Student: What surface does this nanobody cover on its target, a DUF3828 domain-containing protein from Brevundimonas?

The target sequence is: MRLVALLTTALVTTGCGPAAINTSGEAASDAGVTEQTTAQTGTQPQARAEVEIETFARELYTQMFEDGLAPLDEANRGLWTPEAWAAIEAAWARDPGAISADPLCFCQDPTGMEAGTITARFTGDDAAEAVVALSPAGEPVQVTLRLKRIDDVWRIEDVLDPDGGSFRQALADGRA

The starting nanobody is: EVQLVESGGGLVQAGGSLRLSCVASGIISNLNYMAWYRQPPGNERDWVATIHKDELKYADSVKGRFTVSRDNAKNTLYLQMNSLEPEDTATYYCWDLSRFIWGQGTLVTVSS

A model of the two together, with the target as the first chain:
Amino acid sequence: MRLVALLTTALVTTGCGPAAINTSGEAASDAGVTEQTTAQTGTQPQARAEVEIETFARELYTQMFEDGLAPLDEANRGLWTPEAWAAIEAAWARDPGAISADPLCFCQDPTGMEAGTITARFTGDDAAEAVVALSPAGEPVQVTLRLKRIDDVWRIEDVLDPDGGSFRQALADGRA
Amino acid sequence: EVQLVESGGGLVQAGGSLRLSCVASGIISNLNYMAWYRQPPGNERDWVATIHKDELKYADSVKGRFTVSRDNAKNTLYLQMNSLEPEDTATYYCWDLSRFIWGQGTLVTVSS
């Protein structure tokens, strides 16, 4: 089983802010116009992070559901932040049955599940969330991935269930 | 496709023994992270035993009576159950705790 290695190549999105498209100024070459003026630069960092996050989450769930990626196999510890992985190991050391459901879906059996809509947002320079709609036999269930970028690689810091319950907190409580 | 198949359940007298098998196939290519659970009638699933790499751990209620082993060449997990008691009556499941894949279960009934 290999680590999920998401490409950091994000689709370039044209999120130009401040330039206006309304041309007609006498200094038309760069009219700090509301439309085209600010289109001088490339992709905004936040827009690129959102595409990277959506790509990361899509690939993660595809590999899990289609390729049998084992999120808690030590070979895949790189999916997690070092702190999250350490929490998983500490929970197992205390109680071998501490993790009884798949933390990426909060489900007993991910067989037949698919990832639907993924909505991503940047929550800091190297922090993000991805809300993933999952379809276990028909009814959507949402989970939220809390992600950190470490050395230019996105990793899972925590997962929230549909009610906002934290996997990391459940590990600490001995009831994941 | 069914990935884990348990067998070896049945009716046994108290004090008797059974050996359960769990054959893994498909995407389950190693048995490094495996567990046995059981679900008594009308109750929640209870943890029985875990293999975590080379470490074996058992629930207190089965220590000394149950032994987990595996045969990696046959991709098969075993649960040897000795000195069975009526409270051991349950459907027994094997579980891949790294992929969260459950078997279909095998029923063990211990009569007095």
């Amino acid at each position: 089983m290999r680590l999920v290695a998401l490409l950091t190549t994000a689709l370039v999105t044209t999120g130009c802010g401040p330039a206006a498209i309304n041309t007609s100024g006498e200094a038309a070459s760069d009219a700090g116009v509301t439309e085209q003026t600010t289109a001088q630069t490339g992709t905004q960092p936040q827009a690129r992070a959102e595409v990277e996050i959506e790509t990361f989450a899509r690939e993660l769930y595809t590999q899990m559901f289609e390729d049998g990626l084992a999120p808690l196999d030590e070979a895949n510890r790189g999916l997690w932040t070092p702190e999250a992985w350490a929490a998983i190991e500490a929970a197992w050391a205390r109680d071998p049955g501490a993790i009884s459901a798949d933390p990426l879906c909060f489900c007993q059996d991910p067989t037949g599940m698919e990832a639907g809509t993924i909505t991503a947002r940047f929550t800091g320079d190297d922090a993000a969330e991805a809300v993933v709609a999952l379809s276990p036999a028909g009814e959507p269930v949402q989970v939220t991935l809390r992600l950190k970028r470490i050395d230019d690689v996105w990793r899972i810091e925590d997962v929230l269930d549909p009610d906002g319950g934290s996997f990391r907190q459940a590990l600490a409580d001995g009831r994941a | 496709e069914v990935q884990l198949v348990e067998s070896g359940g049945g009716l046994v007298q108290a004090g008797g023994s059974l050996r359960l098998s769990c054959v893994a196939s498909g995407i389950i290519s190693n048995l490094n992270y495996m567990a046995w659970y059981r679900q008594p009638p009308g109750n929640e699933r209870d943890w029985v035993a875990t293999i975590h790499k080379d470490e074996l751990k058992y629930a207190d209620s089965v220590k000394g009576r149950f032994t987990v082993s595996r045969d990696n060449a046959k991709n098969t997990l075993y649960l040897q159950m000795n000195s069975l008691e009526p409270e051991d009556t349950a459907t027994y499941y094997c579980w891949d705790l790294s992929r969260f894949i459950w078997g279909q279960g095998t029923l063990v009934t211990v009569s007095s």

Tutor: It covers a loop around target L72, D73 and E74, the helical residue W92, and a stretch running onward from P96, a mix of acidic and nonpolar groups. Numbering is sequential along each chain, with no antibody scheme. The structures are models, so every effect on binding is a prediction too.

Student: What does I27M/N30T/S98L do to the starting binder?

Tutor: Predicted stability is essentially unchanged, so the start remains the current lead. In CDR3, L98 adds packing on target L72 to serine's contact with D73. In CDR1, M27 and T30 lose faint contacts, and binder Y33 lets go of target D73 and E74. Gains and losses may cancel.

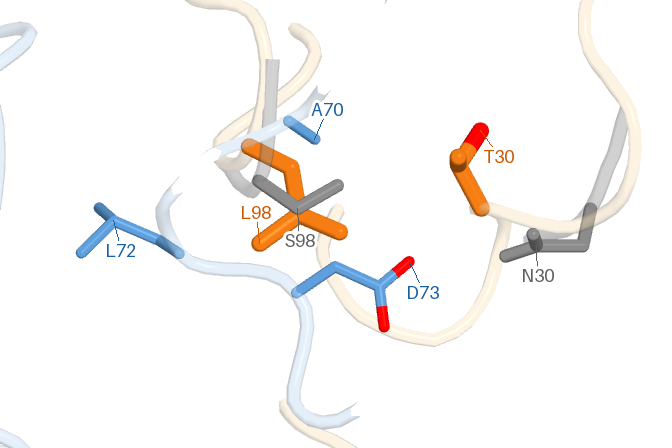
S98L and N30T near target A70, L72 and D73, with old side chains gray, new ones orange and target residues blue. The close-ups each come from a single predicted structure, whose polar contacts are dashed; the discussion ignores those that don't recur across predictions.

Student: And I27V/Y33T/S98Q?

Tutor: This variant is predicted to stabilize the complex greatly and becomes the current lead. Binder Q98 packs on target L72 and D73 and forms a main-chain hydrogen bond with L72. V27 settles against target G68, and binder N30 gains a hydrogen bond to D73. T33 gives up tyrosine's contacts with target D73 and E74, only grazing W92. A better seated CDR3 may explain the gain, but no replacement is isolated.

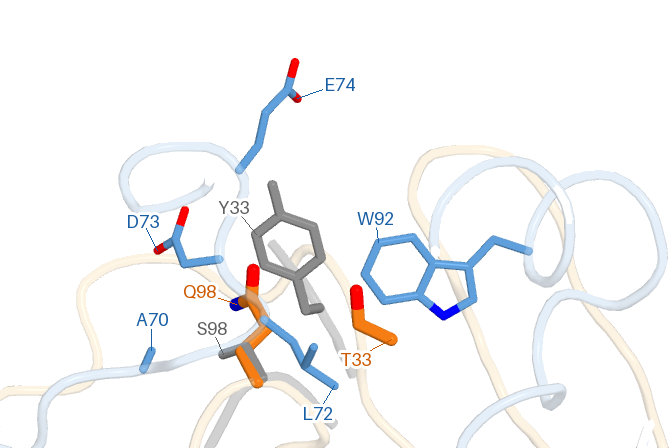
S98Q and Y33T beside target A70, L72, D73, E74 and W92.

Student: What happens with L97N/Q98R?

Tutor: The prediction is strong destabilization, with no reliable pose from which to read new contacts. Binder L97 lies loosely by target L72, I99 and S100, a partly nonpolar setting that may not suit asparagine. Arginine might disturb the fit of binder Q98 against target L72 and D73.

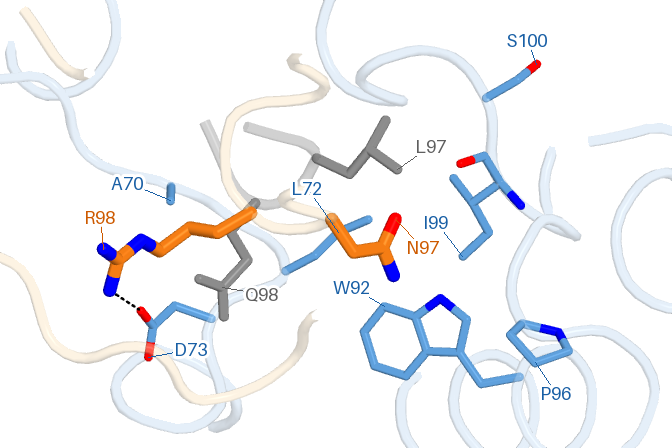
Q98R and L97N with target L72, D73, W92 and nearby residues.

Student: How about N30S/L97I/F100L?

Tutor: Together they are predicted to destabilize the complex severely. Binder I97 packs more closely on target L72, I99 and S100, but S30 loses the hydrogen bond to D73. Unlike phenylalanine, binder L100 misses target L72, A101 and P103, lying against D102, Q108 and P110. Binder Q98 also loses its main-chain bond, so CDR3's hold on L72 may be loosening.

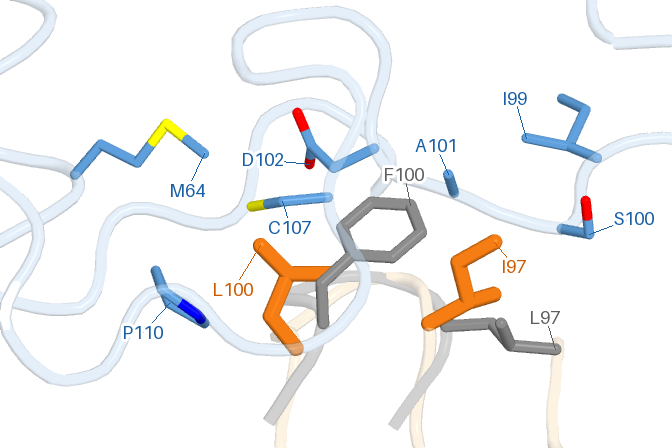
F100L and L97I near target I99, S100, A101, D102 and P110.

Student: What about N30H/E55Y/Q98N?

Tutor: A large destabilization is predicted. Binder H30 only brushes target D73, where asparagine makes a hydrogen bond. In CDR2, Y55 rests on target P96 as glutamate does. The shorter N98 still bonds to the backbone of target L72, though no longer through its own main chain. Poorer anchoring along this loop could be the cost.

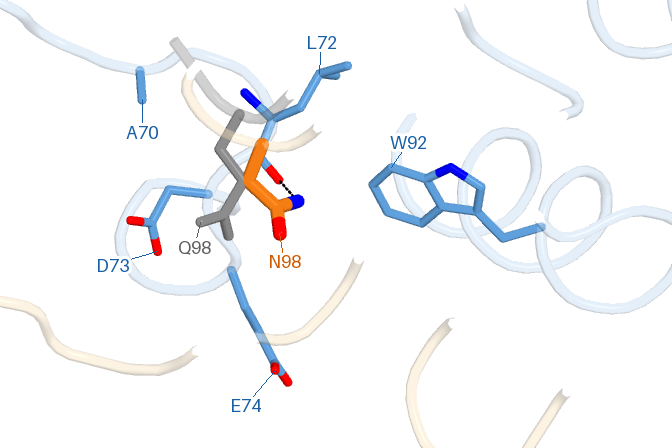
Q98N beside target A70, L72, D73, E74 and W92.

Student: And the pair Q98R/F100I?

Tutor: It is predicted to destabilize the complex heavily, and no dependable pose emerges. Both original binder residues touch target L72, with F100 also covering A101 through P103. Arginine at 98 again accompanies a loss, but its effect cannot be separated from isoleucine's.

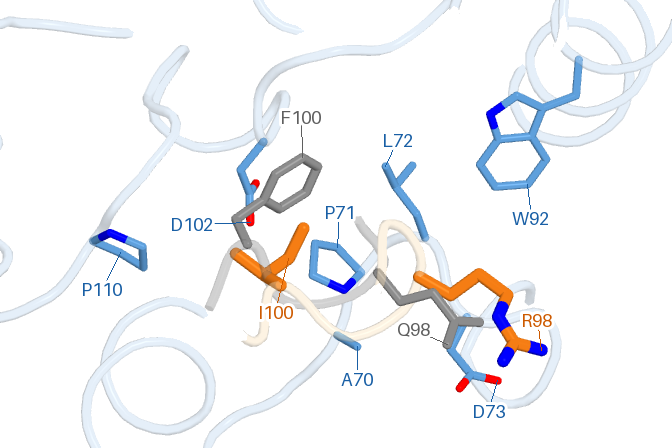
F100I and Q98R with target L72, D73, D102 and nearby residues.

Student: What comes of T33Y/L97A?

Tutor: This pair is predicted to stabilize the complex and gives the new current lead. The pose shifts. Where threonine grazes target W92, the restored Y33 packs on W92 and E74 and hydrogen-bonds to E74 and E89. Binder A97 trades leucine's loose contacts for packing on W92. Binder S29 and N32 gain hydrogen bonds to target D73 and E74, respectively. Perhaps the small alanine allows a seating in which tyrosine can use both ring and hydroxyl.

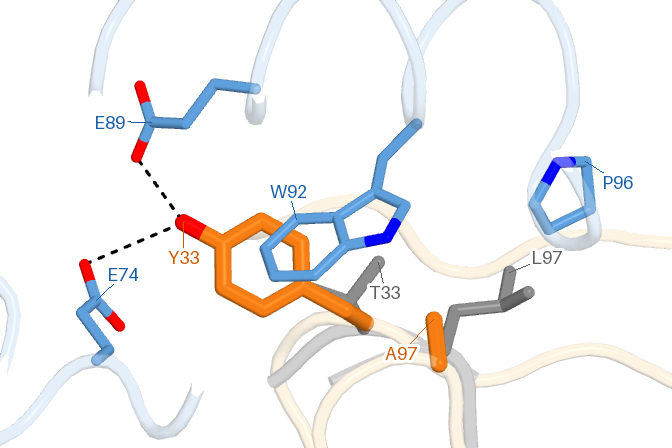
T33Y and L97A near target E74, E89, W92 and P96, with the old binder laid onto the new pose.

Student: How does A97V/F100W fare?

Tutor: The complex is predicted to be greatly destabilized, and its pose is uncertain. Both replacements add bulk, at binder A97 against target W92 and at binder F100 against target L72 and I99 through D102. Crowding is plausible, although there are no trustworthy contacts to confirm it.

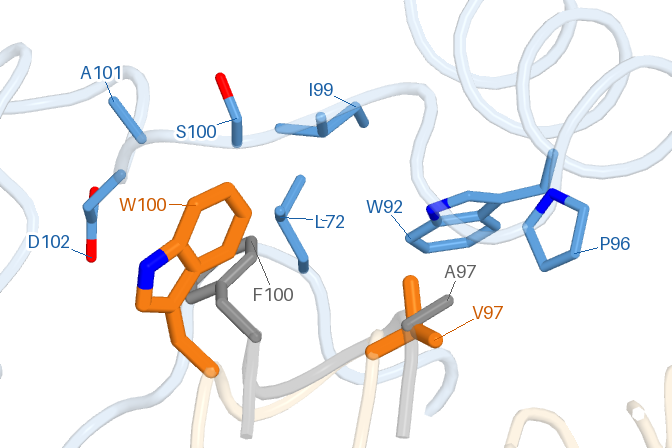
F100W and A97V among target L72, W92, I99, S100 and nearby residues.

Student: What does H52K/W95F do?

Tutor: It is predicted to destabilize the complex sharply, leaving no convincing pose. In the current lead, binder H52 lies on target W92 and A93 and bonds to the E89 backbone. Binder W95 covers target P96 and G97 and bonds to the P96 backbone. Lysine lacks histidine's flat ring and phenylalanine lacks tryptophan's NH donor, so either could matter.

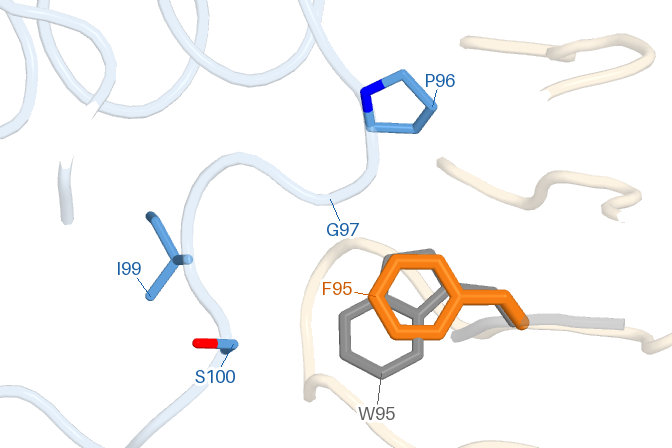
W95F near target P96, G97, I99 and S100, with the variant laid onto the earlier design's pose.

Student: And K53A/K57E/Q98Y?

Tutor: Strong destabilization is predicted, without a reliable pose. The replacements remove binder K53's salt bridge to target E89 and the lysine at 57 that bonds to target A93's backbone. They also make CDR2 more negative beside an acidic surface. Tyrosine may fit poorly where binder Q98 lies among target L72, D73 and W92 and bonds to the E74 backbone.

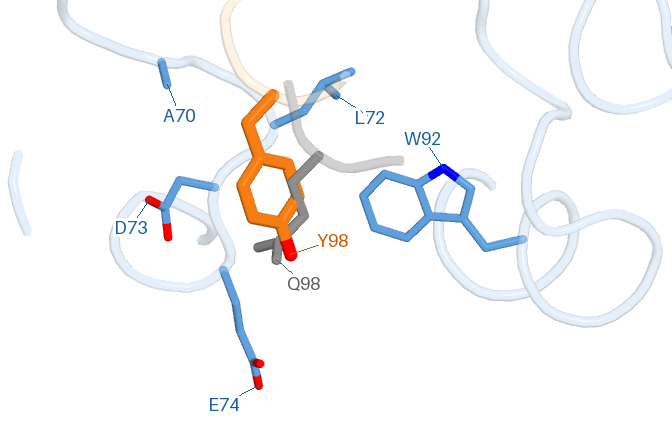
Q98Y with target A70, L72, D73, E74 and W92.

Student: What is the outcome of T50I/K57M/W95S?

Tutor: This set is predicted to destabilize the complex substantially. Binder I50 keeps threonine's contact with target P96, and M57 swaps the bond to target A93 for packing on P96. Binder S95 makes no lasting contact. The pose shifts, and binder S29, N32 and Y33 lose their bonds to target D73 and E74. Removing the large tryptophan may take away a support for the whole arrangement.

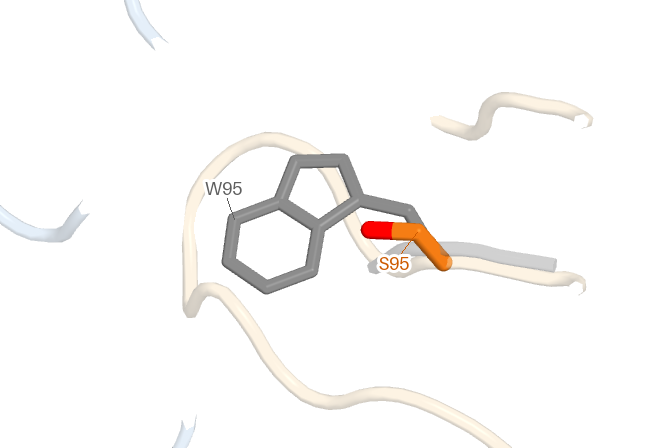
W95S, with the old binder laid onto the new pose and no target residue close enough to draw.

Student: How about S29T/Y33I?

Tutor: The models predict a marked destabilization. Binder T29 only grazes target D73, losing serine's hydrogen bond. I33 still touches target W92 but cannot hydrogen-bond to E74 or E89. In this pose, nonpolar contact alone seems insufficient at binder position 33.

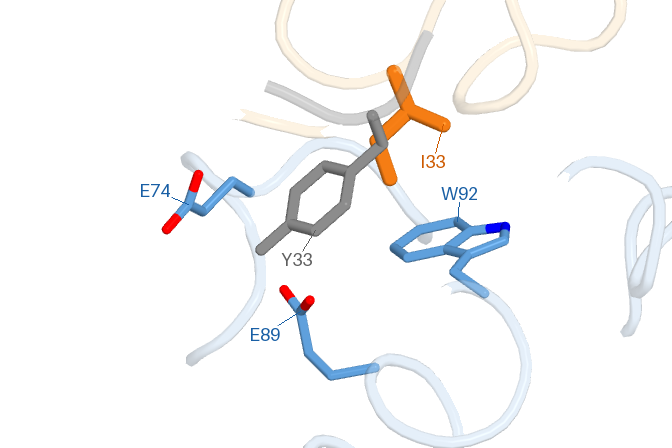
Y33I beside target E74, E89 and W92.

Student: What about N32Y/T50L?

Tutor: These replacements are predicted to destabilize the complex considerably. Binder Y32 packs on target E74 in place of asparagine's hydrogen bond, while L50 stays on target P96. Binder H52 loses its bond to target E89, and binder W95 its packing on P96. The larger side chains may push their neighbors out of place.

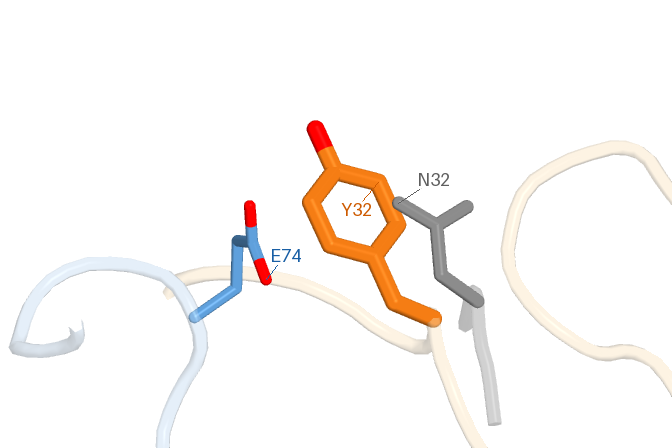
N32Y next to target E74.

Student: And Y33F/F100H?

Tutor: The predicted result is a much destabilized complex with no credible pose. Phenylalanine at binder 33 lacks the hydroxyl for bonding to target E74 and E89. Histidine at binder 100 brings a polar ring to target L72, I99 and A101. Either mismatch could contribute.

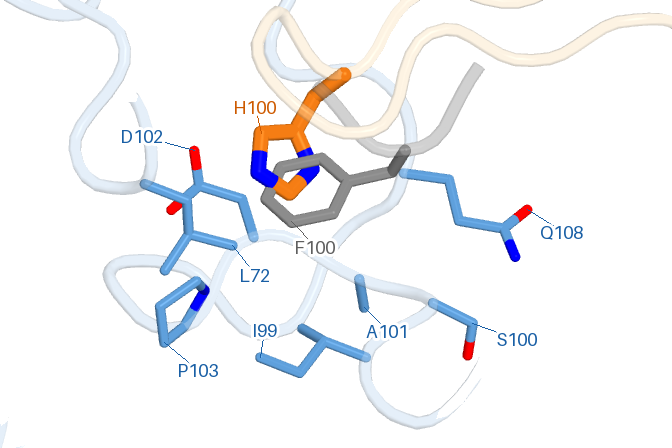
F100H among target L72, I99, S100, A101, D102 and nearby residues.

Student: What happens with R99Y/F100I?

Tutor: The variant is predicted to stabilize the complex, and it takes over as the current lead. Binder Y99 exchanges arginine's salt bridge with target D73 for a hydrogen bond, and packs on A70 and D73. Binder I100 keeps target L72, S100 and A101 while releasing I99 and D102. Tyrosine's added packing may outweigh the lost charge pair. F100I also appears in the unfavorable Q98R/F100I, so its effect may depend on its partners and the pose.

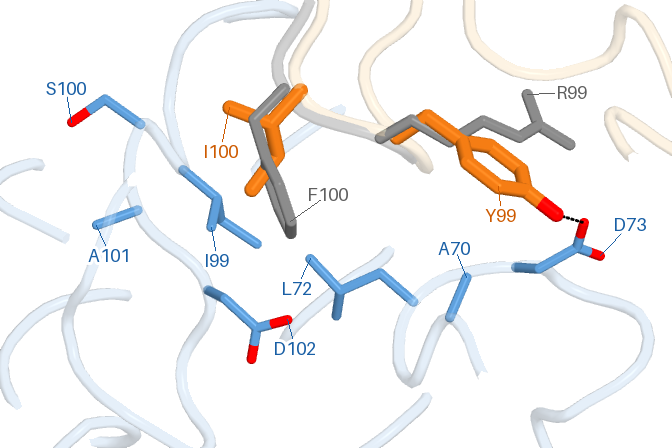
F100I and R99Y with target A70, L72, D73, S100, A101 and nearby residues.

Student: How does S29L/Y33F/Q98R compare?

Tutor: It is predicted to destabilize the complex greatly. The pose shifts, binder L29 loses the bond to target D73, and F33 keeps only its packing on W92. Binder R98 forms a salt bridge with target D73 but gives up glutamine's contacts with W92 and the E74 backbone. One charge pair apparently cannot make up for the lost hydrogen bonds.

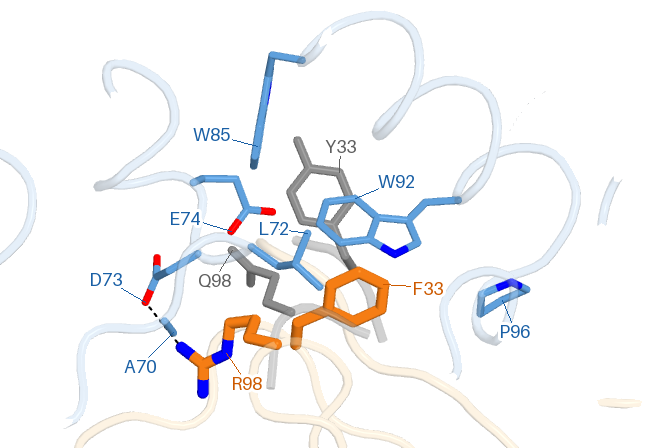
Q98R and Y33F near target L72, D73, E74, W92 and nearby residues.

Student: And Y33E/I100W?

Tutor: Severe destabilization is predicted, and the binder has no well-defined pose. Glutamate at binder 33 would face target E74 and E89, inviting repulsion where tyrosine makes hydrogen bonds. Tryptophan may be too bulky for isoleucine's place against target L72, S100 and A101.

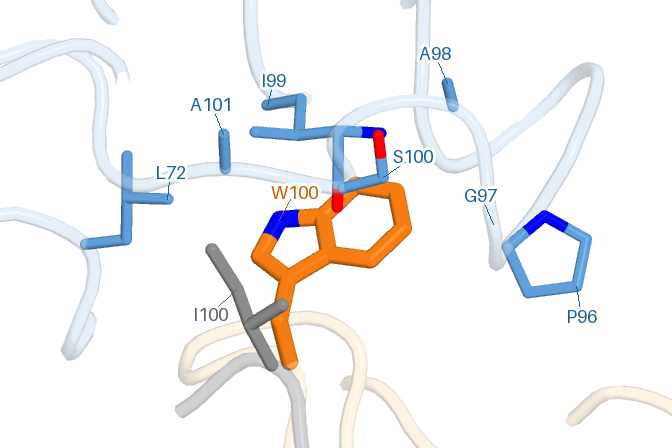
I100W near target L72, I99, S100 and A101, with the variant laid onto the earlier design's pose.

Student: What does A35V/Y99M do?

Tutor: The pair is predicted to destabilize the complex strongly. Binder V35 touches target P96 as alanine does, and M99 keeps the packing on target A70 and D73 without tyrosine's hydrogen bond. Binder S29, Y33 and H52 also lose bonds to target D73, E74 and E89, respectively. The local contacts do not fully explain these wider losses.

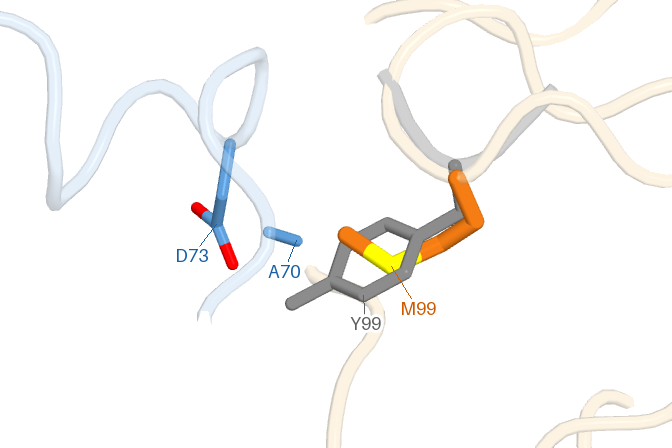
Y99M beside target A70 and D73.

Student: Which design comes out best overall?

Tutor: The one carrying I27V/L97A/S98Q/R99Y/F100I, with Y33 back as in the start. It is predicted to form a far more stable complex than the starting binder, and its modeled interface is confident.

Its sequence is: EVQLVESGGGLVQAGGSLRLSCVASGVISNLNYMAWYRQPPGNERDWVATIHKDELKYADSVKGRFTVSRDNAKNTLYLQMNSLEPEDTATYYCWDAQYIIWGQGTLVTVSS

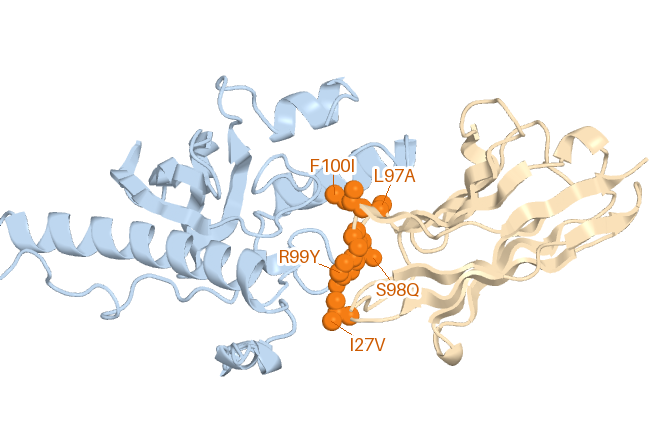
The final complex, with the target pale blue, the binder pale orange and side chains that differ from the start as orange spheres.

Student: So what does this target want from a binder?

Tutor: The predictions favor hydrogen-bond donors facing its acidic residues: binder S29 and Y99 for target D73, N32 for E74, and Y33 for both E74 and E89, with K53 adding a salt bridge to E89. Around target W92 they favor the rings of binder Y33 and H52, a small A97, and Q98, which also reaches L72 and the E74 backbone. Binder W95, with compact A35 and T50, covers target P96, while K57 bonds to the A93 backbone. A moderately sized nonpolar I100 suits target L72, S100 and A101.

In the final pose, the predictions argue against removing those donors, placing acidic side chains near target E74 and E89, or shrinking binder W95. They also disfavor arginine at binder 98, tryptophan at 100, and extra bulk at 32, 35, 50 or 97. Every variant combines replacements, so these preferences are inferences from the combinations.